# Fitting a helical minibinder to a FkbM methyltransferase domain

A tyrosine sits on a strand at one side of this site, offering both an aromatic face and a hydroxyl group. It belongs to the target, a FkbM methyltransferase domain-containing protein from Sphingomonadales, and the site also takes in several loops and a short helical stretch.

Target sequence: MVAAEYYDIWRLLSYPRSDNEADIRGLCRSHYLGDHDALCRVLGRYKMFVDTRDIGIASHLMMDGFWEMWVTEAMLRSVRRGSVVLDVGANLGYFTLLLADLTGPEGRVLSFEPNPRLAGLLDKSLQVNGFAGFTDLHRLALGAGESELRLEVQDSSPGGGRILLPGAGRSGNTTSETVVPVRRLDTIEHALAAEFIKIDVEGFEQQVWHGMTGILKQKRPLTIFMEFTVQRYDDPRGFLDEVLAYGFSLEIVHPIDGIRPIGREDIFAMPHNIDHMLVFRR

Starting binder, 69 residues: MKKSDEEIDRIILRLFDDPRERLAAFIIFHQIYGGKSFDELEEELKKFFEKMPLFRRVFEKFRDYVESR

In silico complex, binder last:
């Protein structure tokens, strides 16, 4: 009998989502450690450090132990064990930990998070799960060239933030800025061997895309999960056409059906504020 | 509402036995908004409460207890 204290991740693909969510929630335990740190049990498997001031991702992890289950399930179907896998915009690191578990110690995870608070928490999570030996955590933003950018953070939730484009104003008086390094993804050690890349940088996706042309020009199989929110881009149609010009198929992670083909025009016919998880494969 | 951290903790422990509910109450009343009125807190957290019913339930129970005193 396998101990009931350790969730078999592969059940996500074989049992109803609601049953899996109930099992994971039943294994979720969260402990406040002081100084806004909490340690929670995620997916019934990982020990994960979160910031208690985060009322988005962290609140779901502390209470339920899971996040975006439709994306989680899609990643289980998409990541080859032993591969080089990338998490661009790791945030608290939920998907970084999942990628580390899926690719295993014979693979490699490249994780990118410029926010010092978030990267610090993720580093602790990597250590406590034994993933640090095959995960490269890069405390930088990715973009079209080598530079520095301003990162806007909420004073009430320093782990929440976004990269400010040149000339952009702050969102309000309750935010602050920090300067973070920017690099091209295709100059990062091991990045040219990528087989899977998840990109979720809340509007900076096109700049990340422009910094990875060395990867894109290779004739290697590649799967990219990229958050695409129409209203966040100056020319969303042009951006999507730019992506598809590299020979990728176009799919979407549907909340119920999983990864499905989707037409370009179907994306633009939907409300422009929806955060789509698009899947590009070649 | 102006309550000391100790008063808030006492109320949380009185009202909630479930560790998950205790953590949710701690997050609302210690980490996010100290010193604000319940109306101010509810308005600021409106969309969050829609997404996380546990937090709304915890907020309402705490508020109702305090306002009944």
């Amino acid at each position: 009998m396998v101990a009931a204290e350790y969730y078999d991740i592969w059940r996500l693909l074989s049992y109803p989502r609601s049953d899996n969510e109930a099992d994971i929630r039943g294994l979720c335990r969260s402990h406040y450690l002081g100084d806004h740190d909490a340690l929670c049990r995620v997916l019934g498997r990982y020990k994960m450090f979160v910031d208690t001031r985060d009322i988005g991702i962290a609140s779901h992890l502390m209470m339920d132990g899971f996040w975006e289950m439709w994306v989680t399930e899609a990643m289980l179907r998409s990541v080859r064990r032993g591969s080089v896998v990338l998490d661009v915009g790791a945030n608290l690191g939920y998907f970084t930990l999942l990628l580390a578990d899926l690719t295993g110690p014979e693979g490699r995870v490249l994780s990118f998070e410029p926010n010092p608070r978030l990267a610090g928490l993720l580093d602790k999570s990597l250590q406590v799960n034994g993933f640090a030996g095959f995960t490269d955590l890069h405390r930088l933003a990715l973009g079209a060239g080598e530079s520095e950018l301003r990162l806007e953070v909420q004073d009430s939730s320093p782990g929440g933030g976004r990269i400010l484009l040149p000339g952009a104003g702050r969102s309000g008086n309750t935010t602050s800025e920090t300067v973070v390094p920017v690099r091209r993804l295709d100059t990062i050690e091991h990045a040219l061997a990528a087989e899977f890349i998840k990109i979720d940088v809340e509007g900076f996706e096109q700049q990340v895309w422009h910094g990875m042309t060395g990867i894109l020009k290779q004739k290697r199989p590649l799967t990219i999960f990229m958050e695409f929110t129409v209203q966040r881009y100056d020319d969303p149609r042009g951006f999507l056409d730019e992506v598809l010009a590299y020979g990728f198929s176009l799919e979407i992670v549907h909340p119920i059906d999983g990864i499905r083909p989707i037409g370009r025009e179907d994306i633009f016919a939907m409300p422009h504020n929806i955060d789509h998880m698009l899947v590009f494969r070649r | 509402m102006k309550k000391s951290d100790e008063e808030i903790d006492r109320i949380i422990l009185r009202l909630f036995d479930d560790p998950r509910e205790r953590l949710a109450a701690f997050i609302i009343f210690h980490q996010i908004y100290g010193g604000k009125s319940f109306d101010e807190l509810e308005e600021e957290l409106k969309k969050f409460f829609e997404k996380m019913p546990l937090f709304r339930r915890v907020f309402e129970k705490f508020r109702d207890y305090v306002e009944s005193r």

All structures and effects here are computed from modelled interfaces, with nothing measured by experiment. Each candidate is built on the running best and compared with it.

## The binder's helices and the loop at position 52

The first candidate is p.Phe48Lys, in binder helix 3. The starting design has no reliable placement on the target, so Phe48 has no known partners. The modelled interface is likely about equal to that of the running best. Trading the ring for a charge leaves the placement unresolved, and the starting design stays.

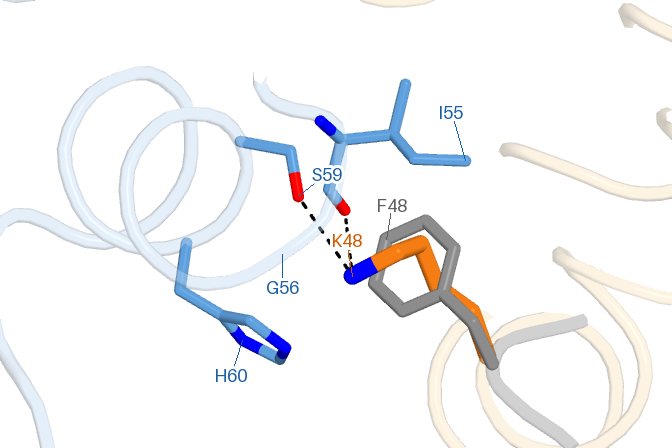
Binder edit p.Phe48Lys near target Ile55, Gly56, Ser59 and His60, with the old binder laid onto the new pose, the old side chain gray, the new one orange and target residues blue. Here and below, any dashes link polar atoms that lie close in one sampled model; a bond that most other predictions lack is treated as absent in the text.

Next come p.Ile27Met in helix 2 and p.Phe48Tyr, again with no established contacts for either old residue. Their predicted effect on binding is roughly neutral. This candidate also lacks a trustworthy pose, so it says little about either position and is set aside.

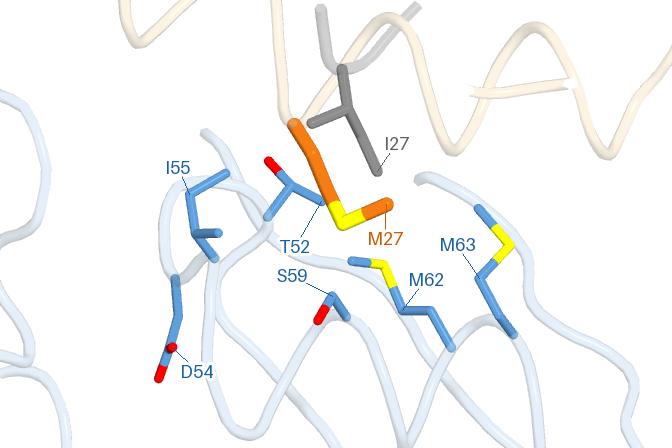
Binder edit p.Ile27Met near target Thr52, Asp54, Ile55, Ser59, Met62 and Met63.

In helix 1, p.Asp9Glu lengthens an acidic side chain whose surroundings are likewise undefined. The change increases predicted affinity, and it is carried forward. The binder now has a pose that can be read, yet Glu9 makes no consistent contact with the target. Glutamate generally suits helices better than aspartate, which might help, but the contacts don't explain the gain.

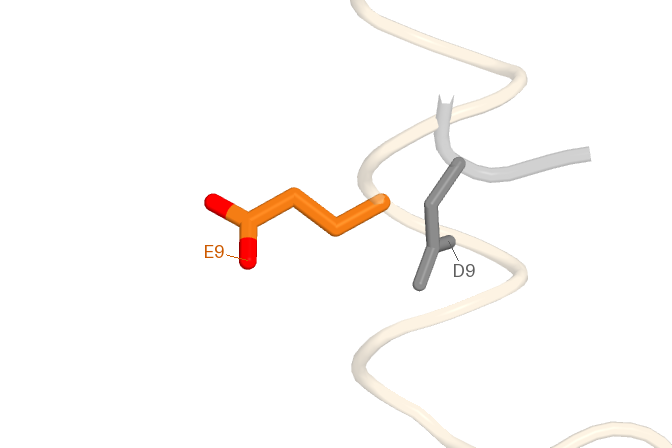
Binder edit p.Asp9Glu, with no target residue close enough to be drawn.

The edit p.Met52Leu falls in the loop after helix 3, where binder Met52 rests against target Met63. The computed verdict is detrimental, and the edit is dropped. The model no longer places the binder with confidence. Perhaps the shorter, branched leucine cannot stand in for flexible methionine in this particular arrangement.

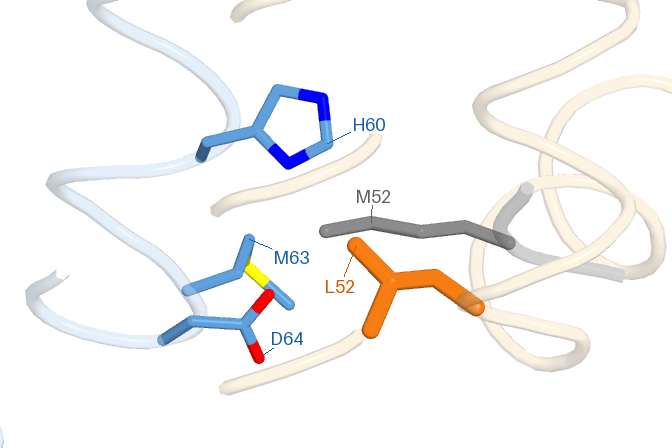
Binder edit p.Met52Leu beside target His60, Met63 and Asp64.

With p.Phe48Asn, a small amide replaces a binder ring that lies against target Ser59 and His60. The predicted interface is about as good as that of the running best, which stays. Asn48 only grazes target Ile55 and His60, and binder Asp5 loses a hydrogen bond to target Tyr32. The ring apparently contributes little in this pose.

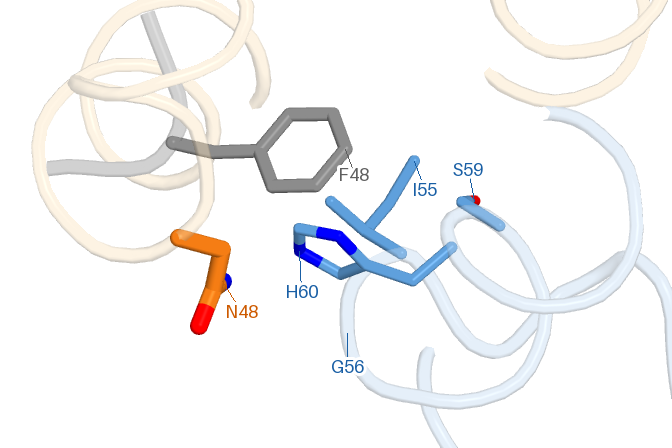
Binder edit p.Phe48Asn among target Ile55, Gly56, Ser59 and His60.

## Around the target's Thr52 loop and His60 helix

The next candidate pairs p.Ile27Ala with p.Lys51Glu. Binder Ile27 sits against target Ser59, Met62 and Met63, while Lys51, in helix 3, just brushes target His60. The predicted effect on binding is a large improvement, and both edits are kept.

The pose shifts. Ala27 forms a backbone-to-backbone hydrogen bond with target Thr52 and nestles against target Ile55, while Glu51 still only brushes His60. Binder Leu23 gains contact with target Tyr32, and binder His30 with target Arg53. Binder Asp5 leaves Tyr32 to hydrogen bond with target His36, and binder Arg20 is no longer close to the like charge of target Arg25. A small side chain plausibly lets helix 2 approach closely enough for the backbones to meet, though this candidate cannot divide the credit between its edits.

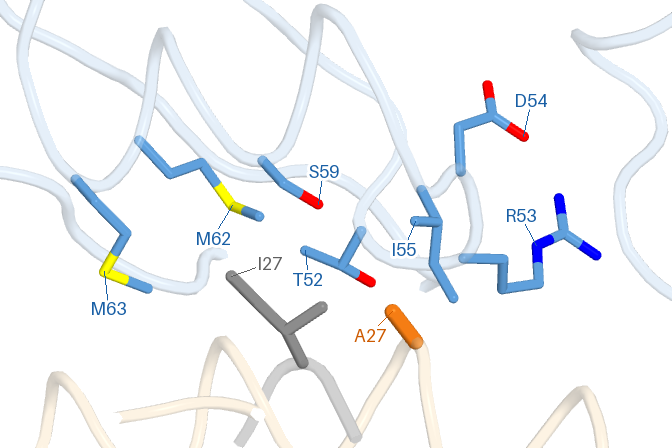
Binder edit p.Ile27Ala near target Thr52, Arg53, Asp54, Ile55, Ser59, Met62 and Met63.

Now p.Phe48Tyr is combined with p.Glu51Ile. In the shifted pose, binder Phe48 lies on target Ile55 and Ser59, and Glu51 is at the fringe of His60. Together the changes sharply decrease predicted affinity, so neither is kept. No dependable pose remains. The added hydroxyl may be hard to accommodate, or isoleucine may suit position 51 poorly, and either could be responsible.

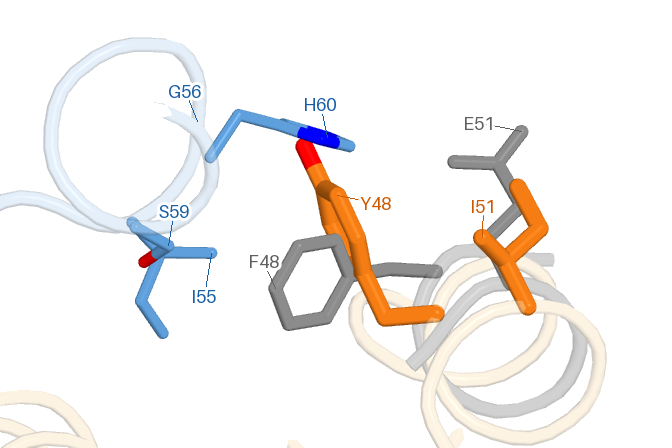
Binder edits p.Phe48Tyr and p.Glu51Ile laid onto the earlier design's pose, near target Ile55, Gly56, Ser59 and His60.

The edit p.Met52Glu puts a charge where binder Met52 leans on target His60 and Met63. The computed verdict is strongly detrimental, and the running best stands. Again the binder cannot be placed reliably. A carboxylate is costly to strip of water and makes a poor partner for methionine, which probably explains the loss.

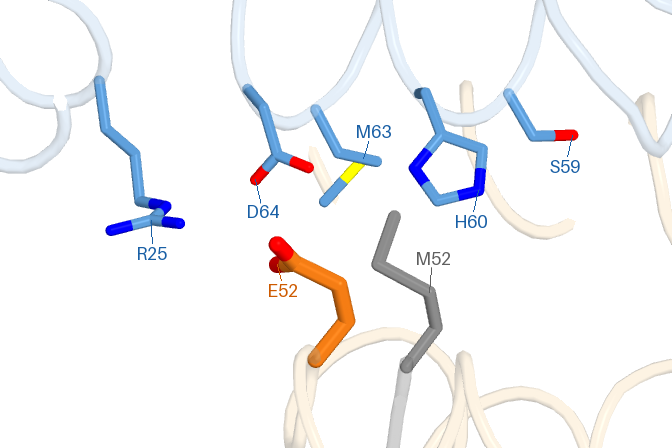
Binder edit p.Met52Glu near target Arg25, Ser59, His60, Met63 and Asp64.

## Between the target's Tyr32 and Met63

Three edits arrive together: p.Asp5Val, p.Glu9Arg and p.Phe26Leu. Binder Asp5 touches and hydrogen bonds to target His36, Glu9 lies against target Tyr32, and Phe26 spans target Tyr32 and Thr52. The modelled interface is likely far worse than that of the running best, and all three are discarded. The pose becomes uncertain. Removing a hydrogen bond acceptor, reversing a charge and giving up an aromatic ring could each hurt, but none can be singled out.

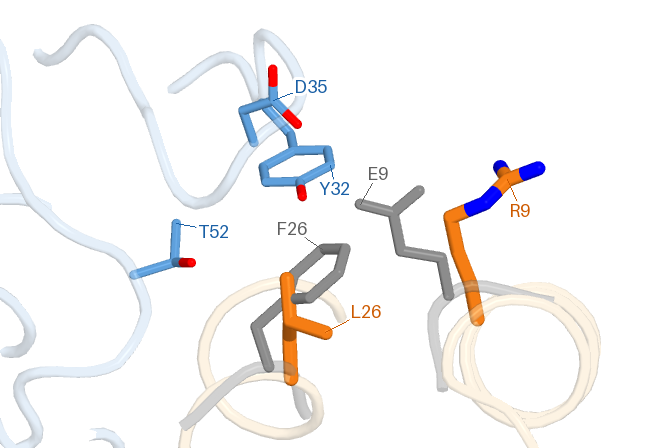
Binder edits p.Phe26Leu and p.Glu9Arg near target Tyr32, Asp35 and Thr52.

Then p.Met52Leu returns, this time in the shifted pose, where Met52 contacts both target His60 and Met63. Its predicted effect on binding is an improvement, and it joins the running best. Leu52 keeps both partners and adds target Ser59. Binder Glu51 now rests on His60 and hydrogen bonds to it, and binder Gln31 reaches target Ile55.

The same edit that set back the earlier design helps this one. Leucine's compact shape presumably fits the new geometry better, so an edit is worth retesting after a binder moves.

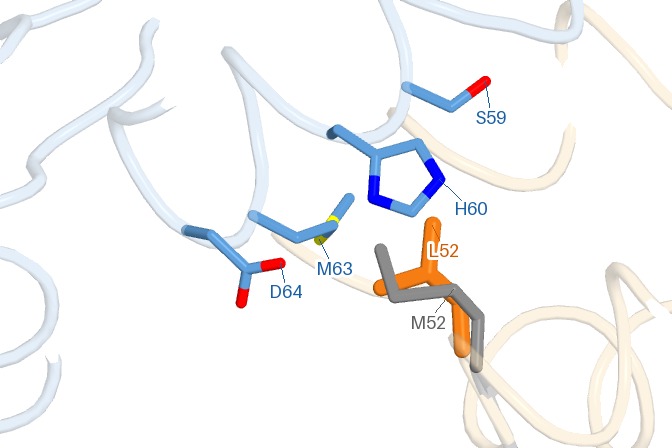
Binder edit p.Met52Leu among target Ser59, His60, Met63 and Asp64.

The following candidate carries p.Asp5Leu and p.His30Thr. Binder Asp5 still holds its hydrogen bond to target His36, and binder His30 lies along target Arg53. The pair decreases predicted affinity and is not kept.

Leu5 touches target Asp35 and His36 but cannot make the side-chain hydrogen bond. Thr30 contacts target Arg53 and Ser156. Binder Glu9 gains packing and a hydrogen bond with target Tyr32, and binder Arg20 bonds to the backbone of target Met63. These additions evidently don't compensate. A greasy leucine in polar surroundings may be the problem, as may the loss of the histidine ring.

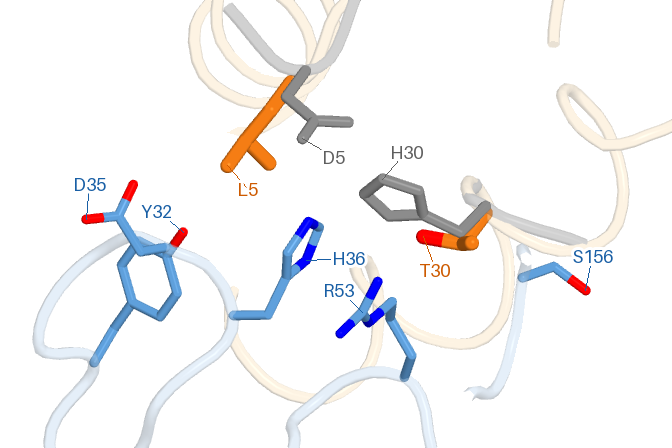
Binder edits p.Asp5Leu and p.His30Thr near target Tyr32, Asp35, His36, Arg53 and Ser156.

Another candidate combines p.Leu13Phe, p.Glu51Lys and p.Phe55Tyr. Leu13, in binder helix 1, has no lasting target contact, and Glu51 hydrogen bonds to target His60. Phe55, in binder helix 4, covers target Ser59 and Met63. The computed verdict is beneficial, and all three are carried forward.

Phe13 reaches target Tyr32, to which binder Glu9 now hydrogen bonds. Tyr55 keeps the old ring's contacts and adds a hydrogen bond to Ser59. Lys51 stays against His60 without the hydrogen bond, and binder Gln31 loses touch with target Ile55. The new aromatic contact and the well-placed hydroxyl are both plausible sources of the gain, though neither is tested alone.

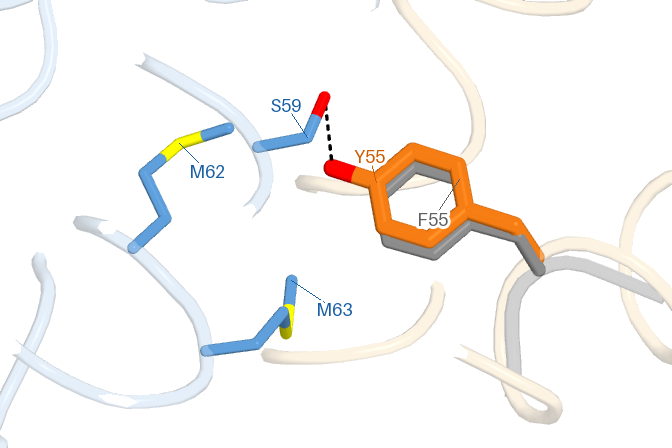
Binder edit p.Phe55Tyr beside target Ser59, Met62 and Met63.

Next are p.Phe16Tyr in a loop, with p.Lys47Glu and p.Lys51Glu in helix 3. Binder Phe16 and Lys47 have no regular partners on the target, while Lys51 rests on target His60. The modelled interface is likely about equal to that of the running best, which is retained. Tyr16 and Glu47 pick up no stable contacts, Glu51 restores the hydrogen bond to His60, and binder Arg20 touches target Met63. Position 51 seems to accept either charge, although the accompanying edits could mask a small preference.

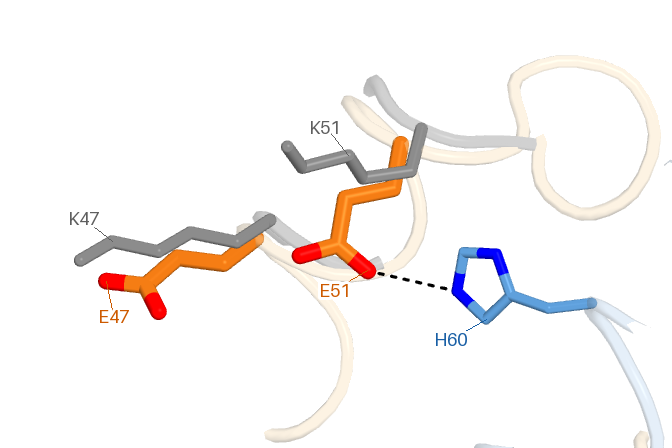
Binder edits p.Lys51Glu and p.Lys47Glu, with target His60.

The edit p.Glu9His replaces a binder glutamate that both lies against target Tyr32 and hydrogen bonds to it. The predicted effect on binding is a reduction, so Glu9 stays. His9 still touches the tyrosine, but the hydrogen bond is gone, as is the contact between binder Phe13 and Tyr32. The stiffer imidazole probably cannot reproduce glutamate's geometry and may disturb the neighboring ring.

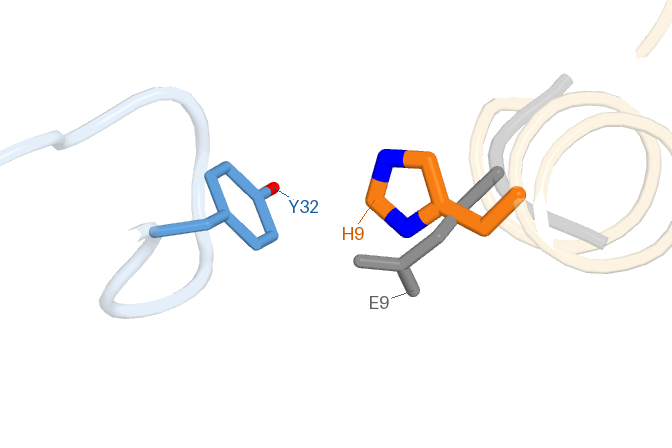
Binder edit p.Glu9His beside target Tyr32.

## The interface as a whole

The best design overall carries p.Asp9Glu, p.Leu13Phe, p.Ile27Ala, p.Met52Leu and p.Phe55Tyr, with position 51 back at its original lysine. It is predicted to bind far better than the start, and its interface is modelled with confidence.

Final binder: MKKSDEEIERIIFRLFDDPRERLAAFAIFHQIYGGKSFDELEEELKKFFEKLPLYRRVFEKFRDYVESR

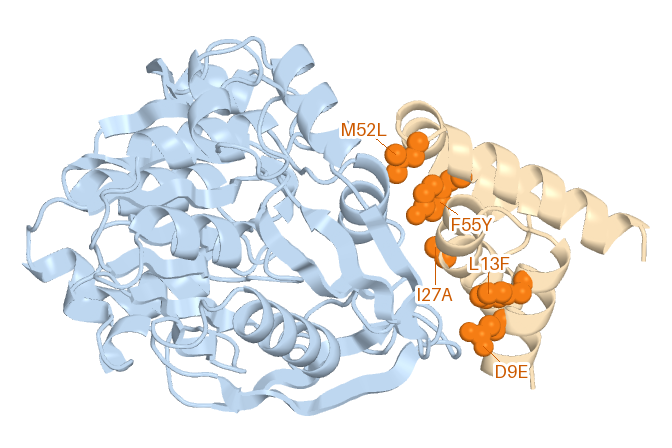
The whole final complex, with the target pale blue, the binder pale orange and side chains that differ from the start as orange spheres.

Around target Tyr32, the predictions favor hydrophobic cover from binder Phe13, Leu23 and Phe26, plus a hydrogen bond from Glu9. Binder Asp5 supplies a polar partner for target His36. At the target's Thr52 loop, they favor a small residue at binder position 27, where alanine sits with the backbones bonded. Binder His30 lies on target Arg53, and binder Leu45 and Phe48 cover target Ile55.

On the target's Ser59, His60 and Met63, the favored arrangement is largely nonpolar: binder Leu52, Leu54 against Met63, and Tyr55 offering its hydroxyl to Ser59. Position 51 appears content with lysine or glutamate.

The clearest things to avoid, by these predictions, are an acidic residue at binder position 52 and histidine at position 9. Hydrophobic replacements for Asp5 and the pairing of Tyr48 with Ile51 also look unfavorable, with the caution that those edits appear here only in combination.